# Mutational analysis of an antibody Fv against a DUF3291 protein

A helical glutamate, met by tyrosine, serine and arginine side chains from the antibody's light chain, was the most distinctive residue of the site examined here. It belonged to the target, a DUF3291 domain-containing protein from Bacillaceae. All structures, and all verdicts on whether a mutation helped, harmed or preserved binding, were computed rather than measured.

Target sequence: MIVSITRLHLRGIHTLPTFTWMTVCSHFQIRKTKGLEHISYQKEGVLTYWTMSIWHSPEDMKAFRNHGAHFRAMKHSRQLADELQYIQFSTTTKTLSWDECKERLHQKYRSKVL

Starting Fv: VH: EVQLQESGPSLVKPSQTLSLTCSVTGDSITRDDWSWIRKFPGNKLEYMGYIDYDGDTDYHPSLKSRISITRDTSKNQYYLQLNSVTTEDTATYYCARYLLYYWGQGTSVTVSS VL: DIVLTQSPATLSVTPGDSVSLSCRASQSVSRYFHWYQQKSHESPRLLIKYASTLESGIPSRFSGSGSGTDFTLSINSVETEDFGMYFCQQSRSFPRTFGGGTKLEIK

Predicted complex (target, then binder):
């Protein structure tokens, strides 16, 4: 299985309505997508948002990313956010802790503070 | 199930290069990050550095001038090279998977004339 | 580097006693904090990850608590197999660092 982790920091509170709407639309698409094993979200404060998705294969994950509402949301996210960070890695389990996922992303981007 | 095994010389002379191999079975080394840790006499542990799933490395600042971590994905092995060793580099060396879920058995290295 | 200070350095107990081992970080590590056991002639073994999560296969008599700078490993009713060295470790900041260890020994 392949894990996809995204961390997004919004530019300000004014972006929240647009971000929320696009997240809702993207969520309805992803829940119906072939190969999704798990999806989870977490926020940090008002402006930082995390997404974890676990897929059967890299191909299923790429098919989702390159289509529909999520693809359009990704383009718009670059306008709404001042930080957009992403990792992927393999797993043999369907359950991962948020602590591990955040540690992996911060190590890749060399963050001193979580 | 992932298993790690360290191999290399047990005795190295001062000023020489220490070279160790970690052989990994049960998973591909391209699917995670892999570390080297050493334990000094007196039970002090030091995290030396890692090689990530993309092949990028990061090293303990005190070692950065003389350490190298590399990998051979076709053999499923990764390597430690430590240049210009001194008696202060005498330790048990461990390889480990990123979150230290799996440690090798350790290999004892003595640096002595 | 984040310095981890373990106390006490040695803890002498009788099997059946309950004990707590302390580790203090020089700055906040949030929950990116782990506990390891190393028995004589063995490799280190992960006991507790992310402050309080018990690793698979570790007996439930082990528990971890704390956040930020002050962390505790607790062993409820020490067994003879529990004697050995205990190390704390932080993964908040690179380089990852370990504490100096606490030796758990029979009284």

Numbering runs sequentially along each chain and follows no antibody scheme. The glutamate, target Glu103, lay on a helix that also presented Asp99, Glu100, Arg104, Gln107 and Lys108, near a strand containing Gln88 to Thr91. The light chain mainly addressed the acidic residues, while heavy-chain aspartates paired with the basic ones. Each candidate was made from, and compared with, the current lead, initially the starting Fv.

## Heavy-chain Asp27Glu + Asp52Glu

Introduced into the binder, Asp27Glu + Asp52Glu improved the predicted affinity, and this candidate became the current lead. In CDR-H1, Glu27 hydrogen-bonded to target Thr92, whereas the aspartate had lacked a stable partner. In CDR-H2, Glu52 preserved the salt bridge to target Lys108. The pose shifted: heavy-chain Asp33 gained a salt bridge to target Arg104 and heavy-chain Tyr53 met target Phe89, while heavy-chain Asp54 lost Lys108. The longer acids may have permitted a better seating, though neither could be credited alone.

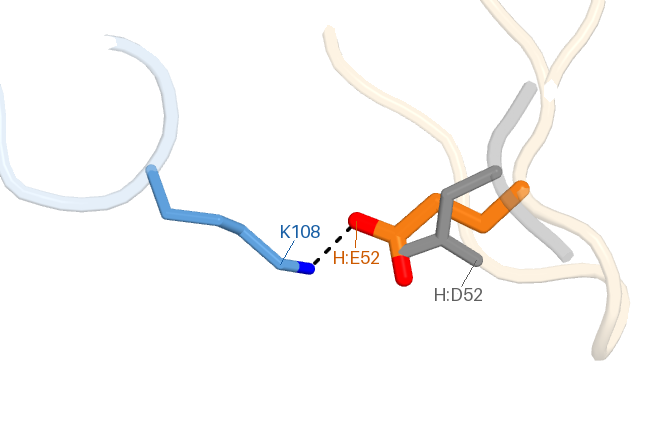
Heavy-chain Asp52Glu beside target Lys108, with the earlier binder superposed on the new pose (old side chain gray, new orange, target residues blue). Only one of the repeated predictions is pictured each time, with dashes for its possible hydrogen bonds; the text goes by what most predictions agree on, which may be fewer bonds.

## Heavy-chain Leu99Ala + light-chain Arg92Ser

According to the model, Leu99Ala + Arg92Ser probably lowered affinity severely, and the pair was discarded. Leu99 in CDR-H3 had rested against target Glu100, and Arg92 in CDR-L3 against target His106. The candidate could not be placed reliably, so the explanation remained an inference: shortening both side chains may have removed too much surface from the helix.

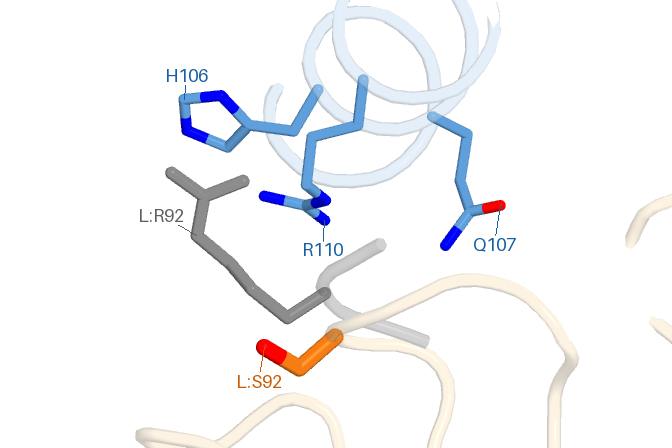
Light-chain Arg92Ser with target His106, Gln107 and Arg110.

## Heavy-chain Arg31Lys + Asp58His

Compared with the current lead, the binder carrying Arg31Lys + Asp58His showed a predicted gain in affinity and replaced it. Lys31 stayed against target Thr92 but lacked the backbone hydrogen bond that Arg31 had made with target Thr91. In CDR-H2, Asp58 had only grazed target Arg110, and His58 found no consistent partner. These contacts did not explain the gain.

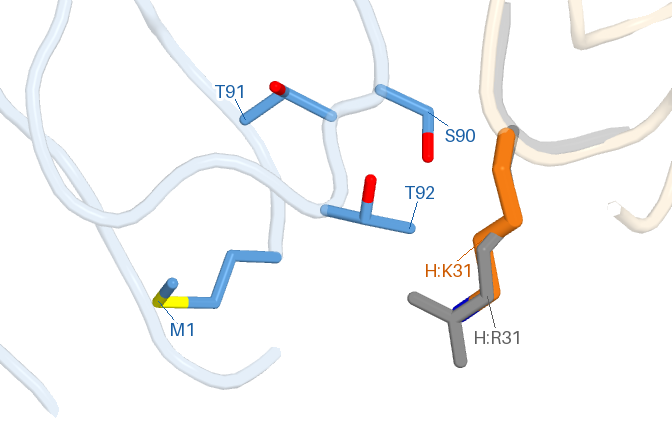
Heavy-chain Arg31Lys with target Ser90, Thr91 and Thr92.

## Heavy-chain Tyr53Asp + light-chain Ser28Gly

There was reason to expect that Tyr53Asp + Ser28Gly made binding much weaker, and neither was kept. No dependable complex emerged. Tyr53 in CDR-H2 had covered target Gln88, Phe89 and Ser90, whereas Ser28 in CDR-L1 had no lasting contact. Exchanging a broad ring for a small charged group on this uncharged strand was the likelier cause, although glycine could also have loosened its loop.

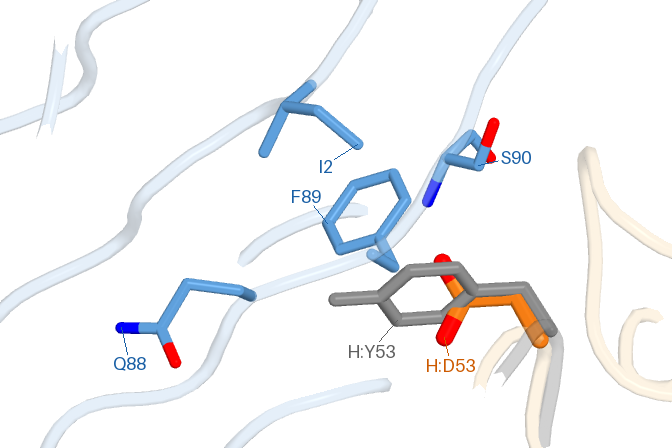
Heavy-chain Tyr53Asp, superposed on the earlier design's pose, with target Gln88, Phe89 and Ser90.

## Heavy-chain Tyr98Phe

The model suggested that Tyr98Phe enhanced recognition of the target, and the mutation was carried forward. This CDR-H3 ring had lain against target Arg104; without its hydroxyl, it touched target Gln107 as well. Heavy-chain Leu99 also gained contact with Arg104, and light-chain Arg96 with Gln107. Removing a polar group with no evident partner probably let the loops settle closer to the helix.

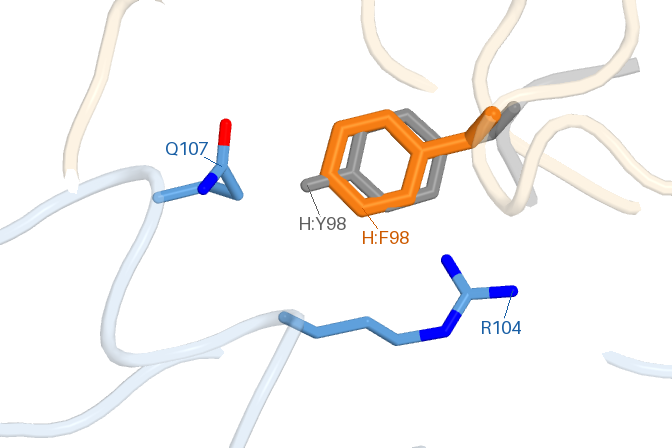
Heavy-chain Tyr98Phe with target Arg104 and Gln107.

## Heavy-chain Tyr50Phe

For Tyr50Phe, predicted affinity was classed as essentially unaltered, and the current lead stood. Tyr50 in CDR-H2 had skimmed target Gln107 and Lys108. Phenylalanine sat more firmly against Lys108, which also gained a salt bridge from heavy-chain Asp33 and closer contact with heavy-chain Glu52. The hydroxyl appeared dispensable, but the added contacts brought no clear benefit.

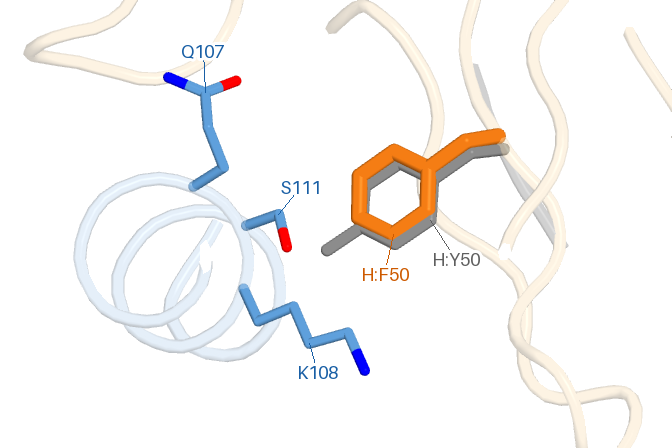
Heavy-chain Tyr50Phe with target Gln107, Lys108 and Ser111.

## Heavy-chain Lys31Arg + Leu99Thr

Once introduced, Lys31Arg + Leu99Thr compromised the predicted affinity and was not retained. The restored arginine touched target Thr92 as lysine had. Leu99 had spanned target Glu100, Glu103 and Arg104, but threonine reached only Glu100, which lost its hydrogen bond from heavy-chain Tyr101 and its contact with light-chain Tyr50. The shorter, more polar side chain offered a plausible explanation, although reverting position 31 may have contributed.

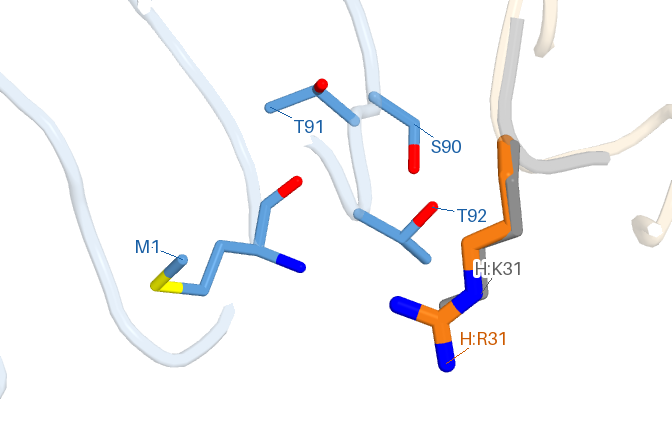
Heavy-chain Lys31Arg with target Ser90, Thr91 and Thr92.

## Heavy-chain Asp32Tyr + Phe98Leu

By the model's estimate, Asp32Tyr + Phe98Leu probably reduced affinity sharply, and the candidate was set aside. Its position on the target was too uncertain to interpret. Both original residues had engaged target Arg104, Asp32 in CDR-H1 through a salt bridge and Phe98 through its ring. The arginine would thus have lost a countercharge and a flat neighbour at once.

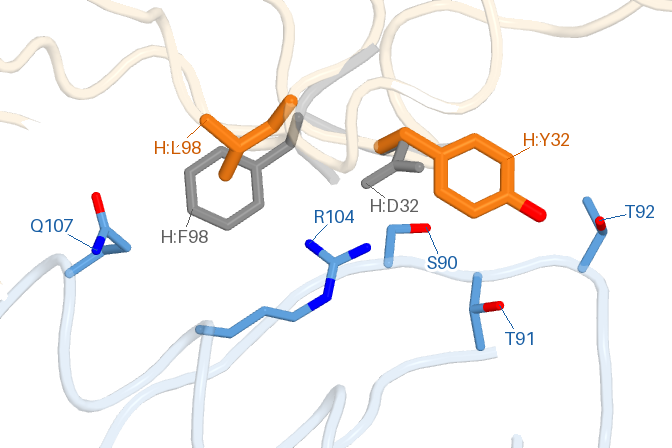
Heavy-chain Asp32Tyr + Phe98Leu, superposed on the earlier design's pose, with target Ser90, Thr92, Arg104 and Gln107.

## Light-chain Ser93Lys + Phe94Ile

Relative to the current lead, the binder carrying Ser93Lys + Phe94Ile showed a large predicted loss of affinity and was dropped. In CDR-L3, Phe94 had leaned on target Gln107, while Ser93 brushed His106 and Gln107. Both replacements made only glancing contact with Gln107, and the pose moved. Branched isoleucine may have substituted poorly for the ring, and lysine may have been unwelcome near target Arg110.

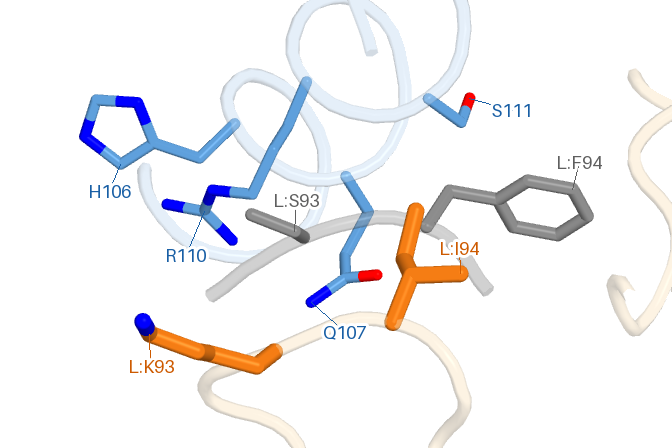
Light-chain Ser93Lys + Phe94Ile with target His106, Gln107 and Arg110.

## Heavy-chain Tyr53Trp + light-chain Ser91Asn

Tyr53Trp + Ser91Asn was expected to make binding far weaker and was not adopted. Tryptophan retained target Phe89 and Ser90, reached Ile2 and hydrogen-bonded to the Gln88 backbone. In CDR-L3, Asn91 kept the serine's hydrogen bonds to target Glu103 and Gln107 and pressed against the latter, but light-chain Arg96 lost its salt bridge to Glu103. The larger amide may have crowded this polar cluster.

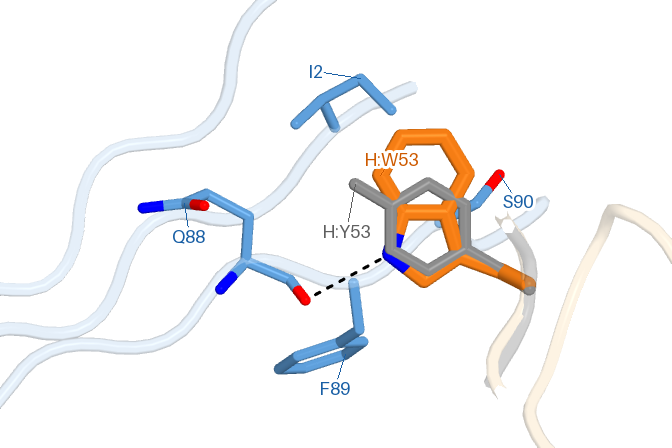
Heavy-chain Tyr53Trp with target Ile2, Gln88, Phe89 and Ser90.

## Heavy-chain Tyr53Trp + light-chain Ser91Ala

The model suggested that Tyr53Trp + Ser91Ala did not appreciably affect recognition, so the current lead remained. Tryptophan made the same contacts as before. Ala91 gave up the hydrogen bond to target Glu103, yet stayed against it and kept its backbone bond to target Gln107. Since this candidate differed from the preceding one only at light-chain position 91, asparagine was implicated in that loss. Small size seemed to matter more there than hydrogen bonding.

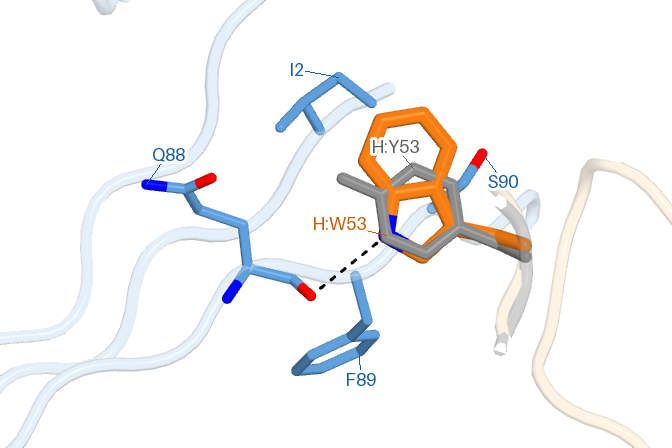
Heavy-chain Tyr53Trp, in the candidate carrying light-chain Ser91Ala, with target Ile2, Gln88, Phe89 and Ser90.

## Heavy-chain Glu27Asp + light-chain Ser93Gln

The predicted affinity of Glu27Asp + Ser93Gln was rated about the same, and the pair was not kept. Glu27 by now made only marginal contact with target Thr92, whereas aspartate hydrogen-bonded to it. Gln93 exchanged the serine's faint contacts for a hydrogen bond to target Arg110, and light-chain Arg92 reached target Leu114. Such peripheral bonds may have gained little over bonds to water.

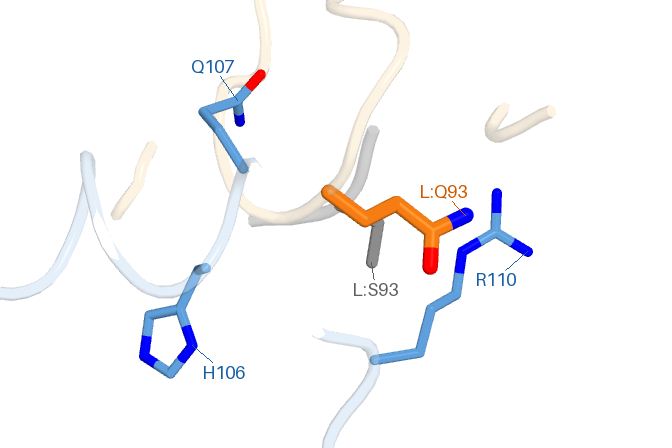
Light-chain Ser93Gln with target His106, Gln107 and Arg110.

## Heavy-chain Tyr50Glu

Placed in the binder, Tyr50Glu greatly compromised the predicted affinity and was rejected. No trustworthy binding geometry was obtained, although the tyrosine had been only loosely associated with target Gln107 and Lys108. Because phenylalanine was tolerated, the ring may have supported the surrounding loops. Alternatively, another acid near heavy-chain Asp33 and Glu52 may have been unfavorable despite the nearby lysine.

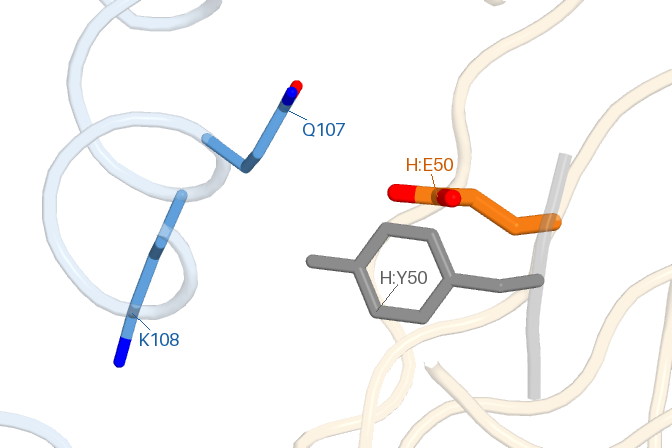
Heavy-chain Tyr50Glu with target Gln107 and Lys108.

## Heavy-chain Leu99Tyr

In the model, Leu99Tyr probably left affinity much as it was, and leucine was retained. Tyrosine covered the same target residues, Glu100, Glu103 and Arg104, adding hydrogen bonds to Arg104 and the Glu100 backbone. The heavy chain also reached target Ser111 and Leu114. However, light-chain Arg92 lost its hydrogen bond to target His106, and light-chain Arg96 its salt bridge to Glu103, so gains and losses may have cancelled.

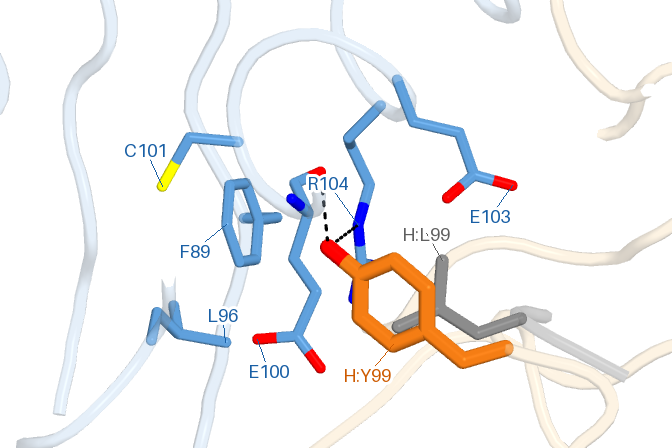
Heavy-chain Leu99Tyr with target Phe89, Glu100, Glu103 and Arg104.

## Heavy-chain Asp32Thr + Tyr101Asp

Against the current lead, the binder carrying Asp32Thr + Tyr101Asp showed a steep predicted fall in affinity and was abandoned. Thr32 reduced the salt bridge with target Arg104 to a hydrogen bond. In CDR-H3, Asp101 lost the tyrosine's hydrogen bond to target Glu100 and may have repelled that acid. Heavy-chain Leu99 also parted from Arg104, and light-chain Arg96 from target Gln107. Either mutation could have been responsible.

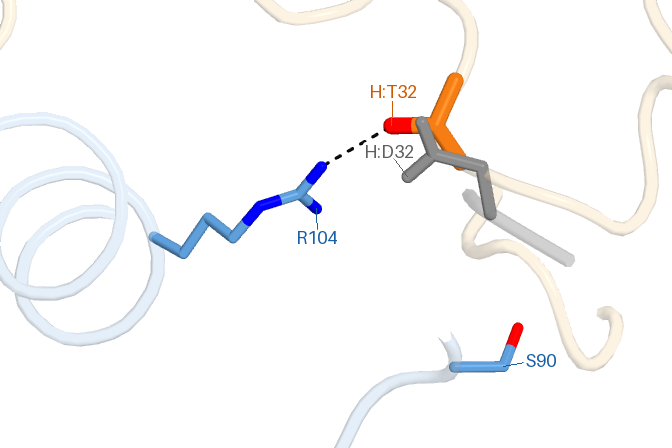
Heavy-chain Asp32Thr with target Ser90 and Arg104.

## Heavy-chain Tyr50Phe + light-chain Tyr32Phe

Tyr50Phe + Tyr32Phe was expected to make binding neither stronger nor weaker, and the current lead was kept. Phe50 reproduced its earlier contacts around target Lys108. In CDR-L1, Phe32 preserved the tyrosine's contacts with target Lys102, Glu103 and His106 and added Asp99. As Tyr50Phe alone had been neutral, this light-chain hydroxyl also appeared dispensable.

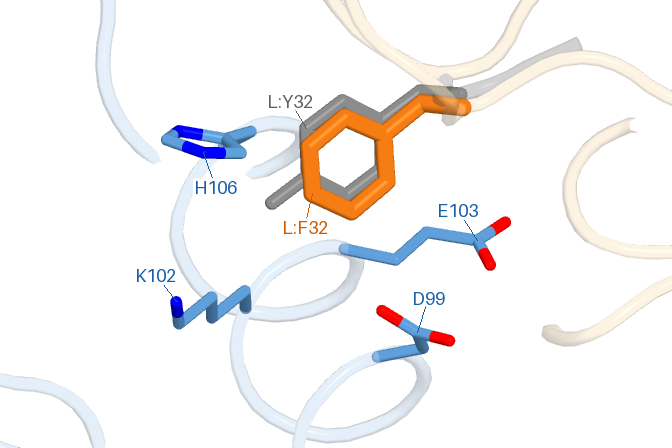
Light-chain Tyr32Phe with target Asp99, Lys102, Glu103 and His106.

## The resulting design

The best design carried heavy-chain Asp27Glu + Arg31Lys + Asp52Glu + Asp58His + Tyr98Phe, with the light chain unchanged. Its predicted binding was far better than that of the starting Fv, although the modelled interface was only moderately certain.

Final Fv: VH: EVQLQESGPSLVKPSQTLSLTCSVTGESITKDDWSWIRKFPGNKLEYMGYIEYDGDTHYHPSLKSRISITRDTSKNQYYLQLNSVTTEDTATYYCARFLLYYWGQGTSVTVSS VL: DIVLTQSPATLSVTPGDSVSLSCRASQSVSRYFHWYQQKSHESPRLLIKYASTLESGIPSRFSGSGSGTDFTLSINSVETEDFGMYFCQQSRSFPRTFGGGTKLEIK

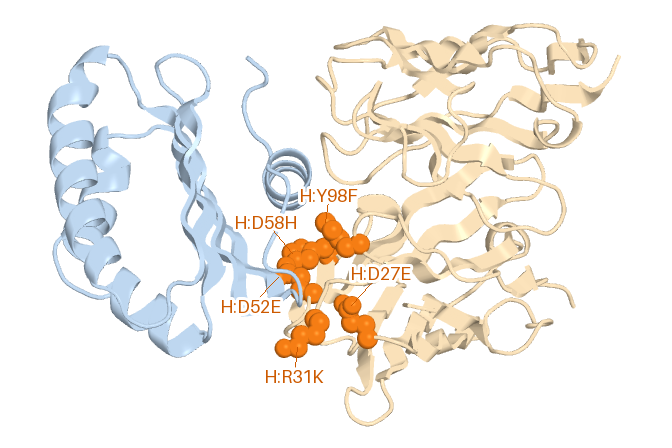
The final complex, with the target in pale blue, the binder in pale orange and side chains differing from the start as orange spheres.

## What the target wanted from a binder

The predictions favored a binder that matched the charges of the target helix and covered its long side chains. Heavy-chain acids at positions 32 and 33 met target Arg104, and Glu52 met target Lys108. Light-chain Arg31 paired with target Asp99, and heavy-chain Tyr101 hydrogen-bonded to target Glu100. Light-chain His34, Tyr50, Ser91 and Arg96 surrounded target Glu103, where position 91 was best kept small.

Rings and bulky side chains supplied the rest. The predictions preferred phenylalanine to tyrosine at heavy-chain 98 and accepted leucine or tyrosine at heavy-chain 99. They also favored retaining aromatics at heavy-chain 50, at heavy-chain 53 over the target strand, and at light-chain 32 and 94.

The changes to avoid were replacing these rings with acids or aliphatic residues, shortening heavy-chain 99, neutralizing heavy-chain 32 and placing asparagine at light-chain 91, although most of this evidence came from paired mutations. Extra contacts at the rim did not reliably improve predicted affinity.